Designing a nanobody against a Moritella DUF3297 family protein

How does a binder grip a surface that is both oily and charged? This site on a DUF3297 family protein from Moritella combines methionine-rich strands with loops bearing lysine, arginine and histidine. A partner has to cover nonpolar side chains while leaving charged groups with either water or a suitable counterpart.

The target sequence is: MNDTTSKPALPDHLSGNPRSPHHDEAVFQFDIGIMLNGKERFDVEEYCISEGWVKVPSHKALDRRGQPLMMTMKGKVEAFYK

The starting nanobody is: QVQLQESGGGLVQAGGSLRLSCAASGQTFSIKYMGWFRQAPGKEREFVALINLGDGIEYYADSVQGRFTISRDNAETTVYLQMNSLKPEDTAVYYCAAALEFDPDYPLDMDYWGQGTQVTVSS

Structure prediction before any mutation:
């Protein structure tokens, strides 16, 4: 039987930041969608399905260190390949 | 025409807990977001936590994520902030705020503000 390359399973916790321990280069070969409470989001930098959150940056506001303010949004998270 | 009344502030030791309440009255059908901001002496007011009254999505600043929990009653006109593992840097006047819309790029652009309640965390 020929081995057919397939998309890897999406992890429970995934970060778009290459320096994060939750970064997974293999899954980023494909387009990924994120749902929060049944509504697709396009601004997610990190998610965790089991803990039920996504992280989104503010594009204007900064934290105390001068970095983009990060907000954790809690809800039902679903990840999928497009 | 929305009035916000905070309560529950006070003095607490580091490592302790405190629960803030905010009751909304008036034309509450005109708000979809309620939450908490804080301002320490000499600093700008900053976002703490927010809840969307329609879909229940909770928003947290990274500095309080995991320590603070926002919630609401079933009537959806009162919100609470449970503050655990308090630190001296959490010392601030805490403001309840409400808005019809919320934009993470402009978190301070809220429609209604309470008068504030003092939280002091001693070391």

Every structure and binding effect here is a computational estimate, plausible perhaps, but never measured. Residues are numbered sequentially along each chain, not by an antibody scheme. Each candidate makes one substitution in the parent, the best nanobody so far.

Candidate 1. Problem: What does Y106A, in CDR3, do to the starting design? Solution: Predicted affinity falls sharply. The tyrosine lies against target K60 and hydrogen-bonds to it, whereas the alanine variant cannot be placed reliably on the target. A methyl group probably offers too little surface for the lysine's long side chain.

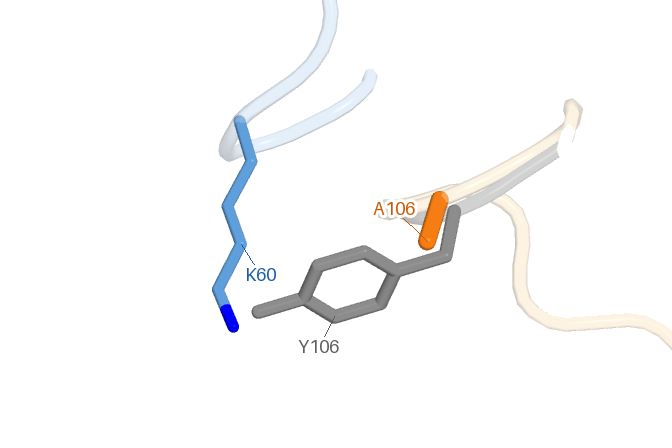
Y106A beside target K60, with the old side chain in gray, the new one in orange and the target in blue. Throughout, dashed lines are the polar contacts of just the one model drawn; only those that persist from model to model count as bonds in the text.

Candidate 2. Problem: Does removing a CDR3 charge with D109N matter? Solution: The prediction is essentially unchanged, and the parent stays. Neither aspartate nor asparagine keeps a contact with the target, which may explain the indifference. A backbone hydrogen bond appears between binder D62 and target M70 without evident benefit.

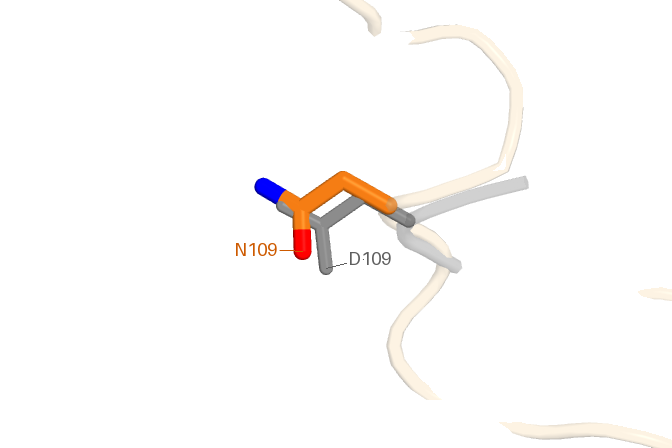
D109N, with no target residue near enough to draw.

Candidate 3. Problem: How does I57T, which puts a hydroxyl into CDR2, fare? Solution: It comes out about level in the prediction and is not kept. Isoleucine touches target L36, N37 and M73; threonine keeps M73, gives up L36 and hydrogen-bonds to N37. The polar gain may roughly repay the lost packing.

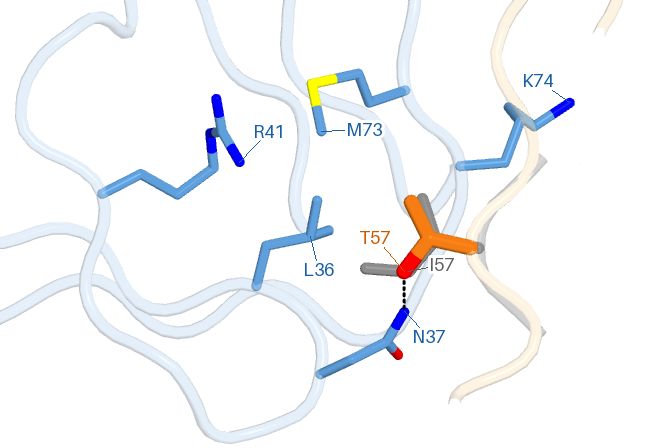
I57T among target L36, N37, R41, M73 and K74.

Candidate 4. Problem: What follows from P107L in CDR3? Solution: It is computed to be strongly unfavorable. Proline rests on target A61 and M71, but with leucine no dependable binding arrangement emerges. The larger side chain may fit poorly, or the loop may need the backbone restraint of proline's ring.

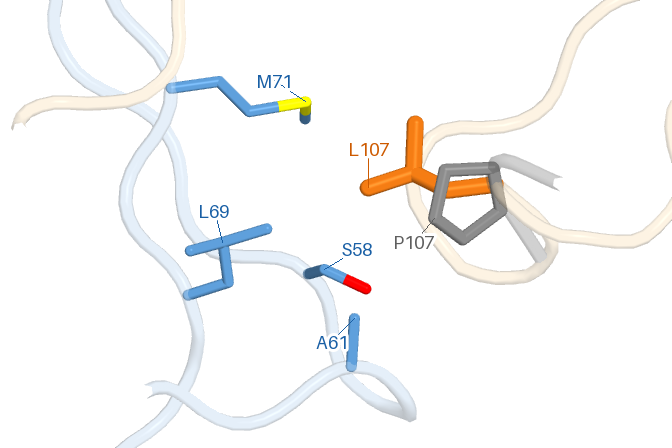
P107L with target S58, A61, L69 and M71.

Candidate 5. Problem: What about a more compact side chain there, P107V? Solution: This also comes out far behind in the prediction. The proline's contacts with target A61 and M71 again give way to an uncertain complex. Since valine is nonpolar and close to proline in size, the ring's shape or stiffness seems more important than bulk alone.

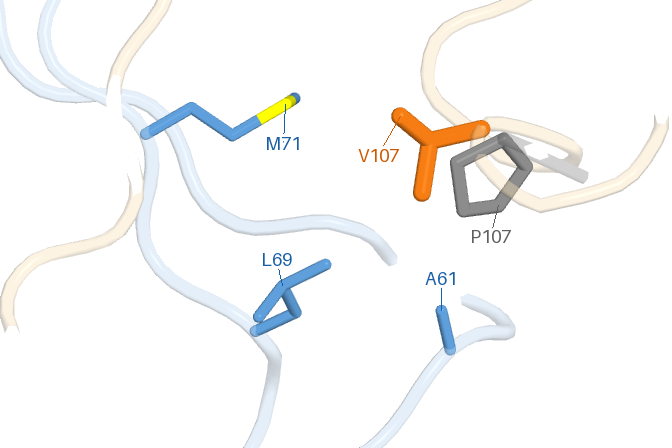
P107V with target A61, L69 and M71.

Candidate 6. Problem: What happens when D55G removes a CDR2 side chain? Solution: Predicted affinity falls. Aspartate 55 has a backbone-mediated hydrogen bond with target N37, while glycine makes no lasting contact. Its flexibility may loosen this turn, and gains elsewhere, including a hydrogen bond from binder D105 to target H59, do not compensate.

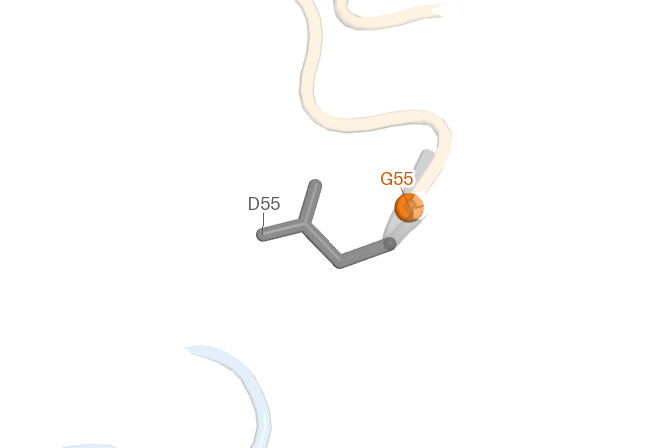
D55G, with no target residue within drawing range.

Candidate 7. Problem: How does E58L, an exchange of acid for hydrocarbon in CDR2, compare? Solution: Predicted affinity rises, and this becomes the parent. Both residues pair backbones with target K74 and lie against it, so the local contacts do not explain the gain. Elsewhere, binder F47 picks up target L69, binder I57 leaves target M73, and binder K43 no longer sits near the like-charged target R64. That last change also occurs in candidates 3 and 6, so it is unlikely to suffice.

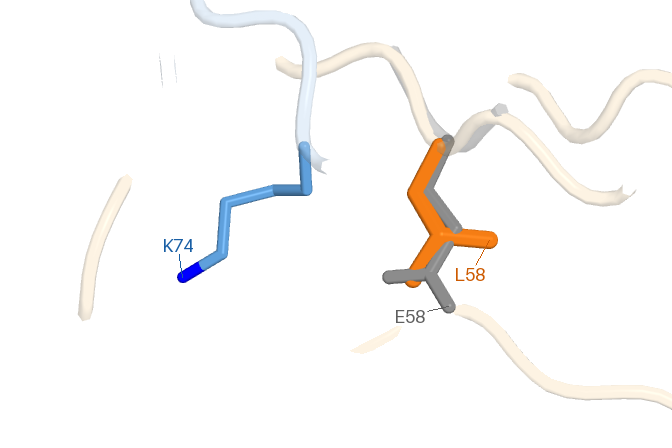
E58L next to target K74.

Candidate 8. Problem: What does Y106Q do in CDR3 of the new parent? Solution: The candidate lands far behind in the prediction. Tyrosine's packing and hydrogen bond with target K60 dwindle to a glancing contact. Glutamine can form hydrogen bonds, so this result and the alanine one together suggest that the broad aromatic ring is what counts.

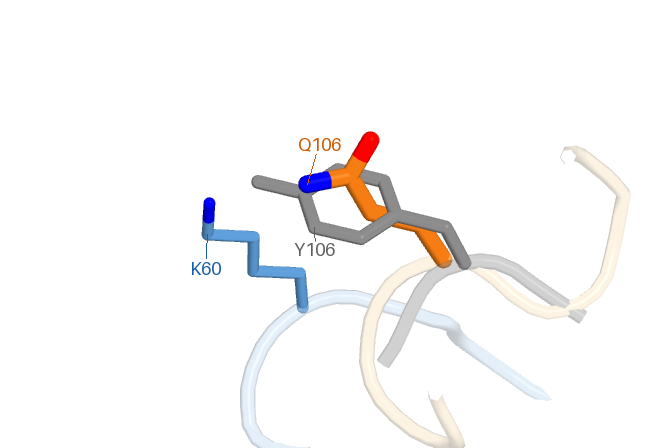
Y106Q next to target K60.

Candidate 9. Problem: What is the effect of shortening a CDR2 side chain with I57V? Solution: It is computed to be favorable and joins E58L in the parent. Valine touches target L36 and N37 just as isoleucine does, leaving the cause unclear. A small nonpolar group may fit more comfortably; the similarly sized but polar threonine brings no gain, though on a different parent.

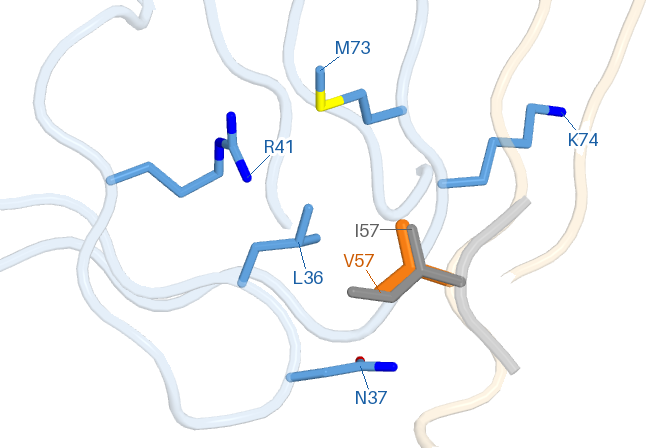
I57V among target L36, N37, R41, M73 and K74.

Candidate 10. Problem: Where does L58S, a small polar replacement in CDR2, leave the design? Solution: Predicted affinity drops steeply, so leucine stays. The backbone pairing with target K74 survives, but binder D62 loses a hydrogen bond to target T72. Leucine outperforms both glutamate and serine, perhaps by supporting the binder's own strand, though the contacts do not establish this.

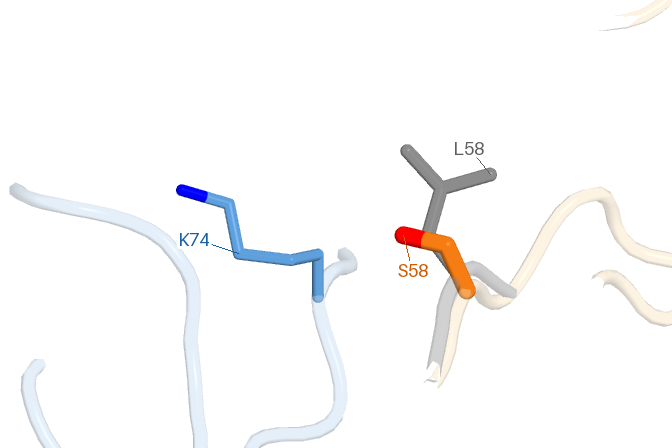
L58S beside target K74.

Candidate 11. Problem: What comes of trading a CDR2 ring for a branched chain with Y59I? Solution: It comes out far ahead in the prediction and is carried forward with E58L and I57V. Tyrosine contacts target M73, whereas isoleucine reaches both M71 and M73, and binder P104 now meets target V56. Isoleucine favors strand conformations, and its compact hydrocarbon probably nestles better against the pliable methionines.

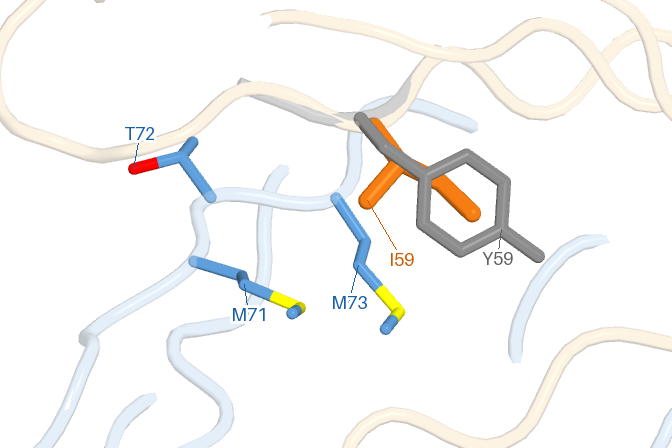
Y59I with target M71, T72 and M73.

Candidate 12. Problem: How does this parent respond to P104Y in CDR3? Solution: The substitution is computed to be unfavorable. Tyrosine retains proline's contact with target M71 and its backbone hydrogen bond to S58. It loses target V56, but reaches M73 and hydrogen-bonds to R41. These additions apparently fail to cover the cost of accommodating a large ring or freeing the backbone.

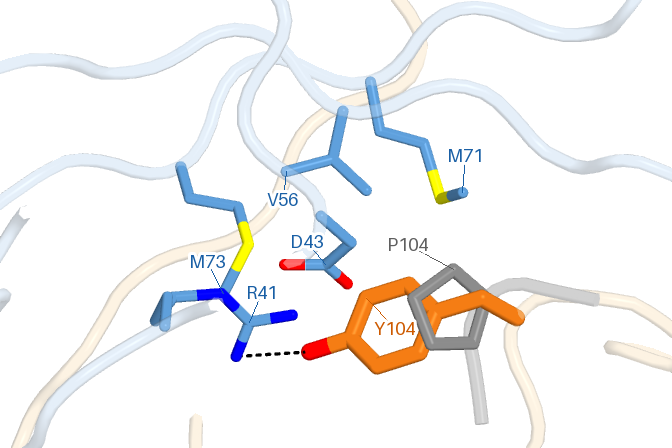
P104Y among target R41, D43, V56, M71 and M73.

Candidate 13. Problem: And what of P104T at the same position? Solution: Predicted affinity holds about steady, and proline is retained. Threonine preserves the contacts with target S58 and M71 while losing V56, and binder Y106 recovers a hydrogen bond to target K60. Neither the proline ring nor the V56 contact seems essential, which points to bulk as tyrosine's difficulty.

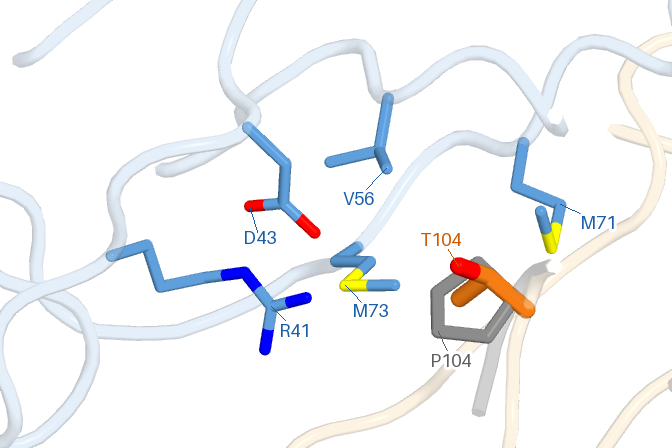
P104T among target R41, D43, V56, M71 and M73.

Candidate 14. Problem: Does adding a hydroxyl in CDR3 through F102Y make a difference? Solution: The candidate falls behind in the prediction. Either ring lies on target M71, and the variant even adds contacts from binder Y106 to target K60 and from binder P107 to target L69. The contacts give no clear cause, although a hydroxyl could be costly in nonpolar surroundings.

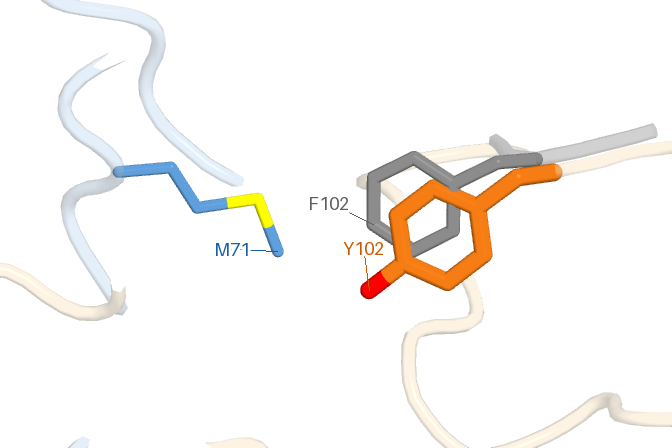
F102Y beside target M71.

Candidate 15. Problem: What results when D105L makes a CDR3 acid nonpolar? Solution: There is a large fall in predicted affinity. Aspartate hydrogen-bonds to the backbone and side chain of target H59 and nestles against H59 and K60. Leucine merely rests on H59, having no side-chain oxygen to accept those bonds. Farther away, the salt bridge between binder E46 and target R64 disappears, suggesting a wider disturbance.

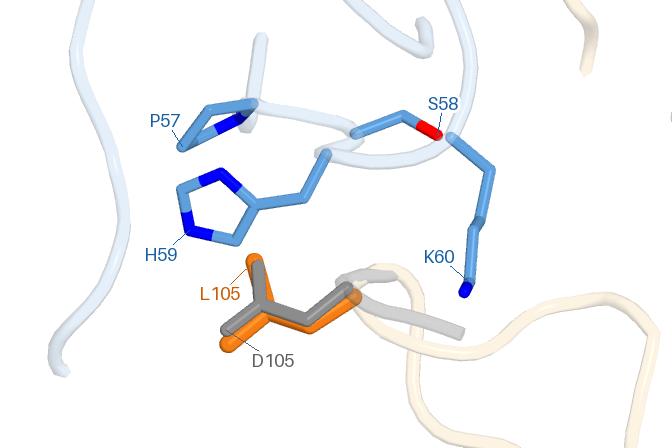
D105L with target P57, S58, H59 and K60.

Candidate 16. Problem: How does the polar alternative D105H fare? Solution: It too is computed to be highly unfavorable. In place of aspartate's hold on target H59 and K60, there is no trustworthy docked structure. Polarity alone seems insufficient: taken with leucine, histidine suggests that this basic loop prefers a small, negatively charged acceptor.

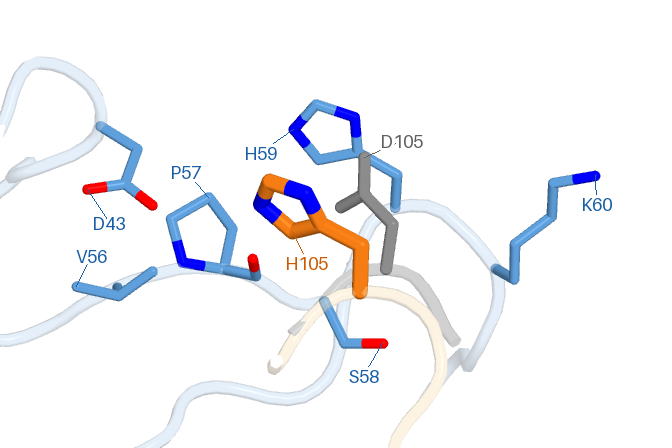
D105H with target D43, V56, P57, S58, H59 and K60.

Candidate 17. Problem: What does reversing a CDR2 charge with D55R do? Solution: Predicted affinity falls greatly, and the parent stands. Aspartate has its backbone-mediated bond with target N37, but the arginine variant finds no convincing placement. Bulk or repulsion from nearby target K39 may contribute, and the loss with glycine suggests that aspartate also helps shape the turn.

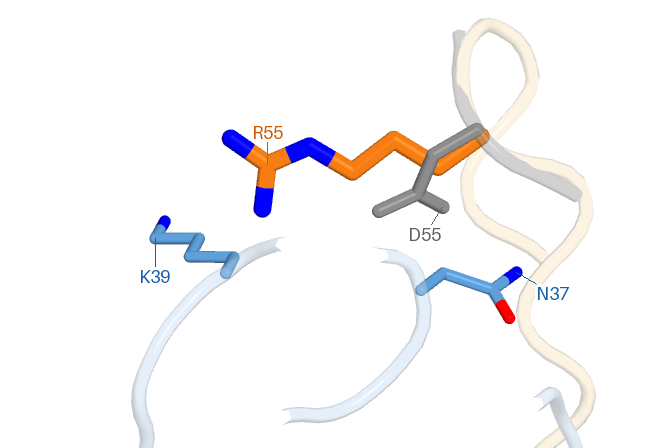
D55R laid onto the parent's pose, with target N37 and K39.

The best design overall carries I57V, E58L and Y59I. It comes out far ahead of the start in the prediction, with a confidently modelled interface.

Its sequence is: QVQLQESGGGLVQAGGSLRLSCAASGQTFSIKYMGWFRQAPGKEREFVALINLGDGVLIYADSVQGRFTISRDNAETTVYLQMNSLKPEDTAVYYCAAALEFDPDYPLDMDYWGQGTQVTVSS

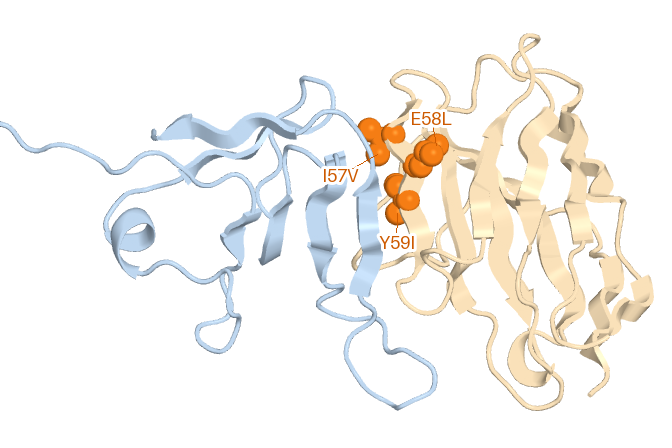
The final complex, with the target in pale blue, the binder in pale orange and the side chains from I57V, E58L and Y59I as orange spheres.

What does this target want from a binder? The predictions favor backbone pairing along its methionine-rich strand, with binder L58, Y60 and D62 meeting target K74, T72 and M70, respectively. Around that pairing they favor nonpolar side chains: valine at binder position 57 against target L36 and N37, leucine at 58, isoleucine at 59 across target M71 and M73, and phenylalanine at 102 on target M71. Binder F47 adds cover over target L69 and M71, while binder E46 and D62 form salt bridges with target R64 and K55, although these framework positions are untested.

At the target's loops, the predictions favor binder D105 for hydrogen bonding to H59, the ring of binder Y106 against K60, binder P107 against A61, and binder D55 near N37. Binder position 104 tolerates threonine, and 109 tolerates asparagine. The changes they disfavor are stripping the ring from 106, replacing the proline at 107 or the aspartates at 55 and 105, adding aromatic bulk at 104, and making 58 or 102 more polar.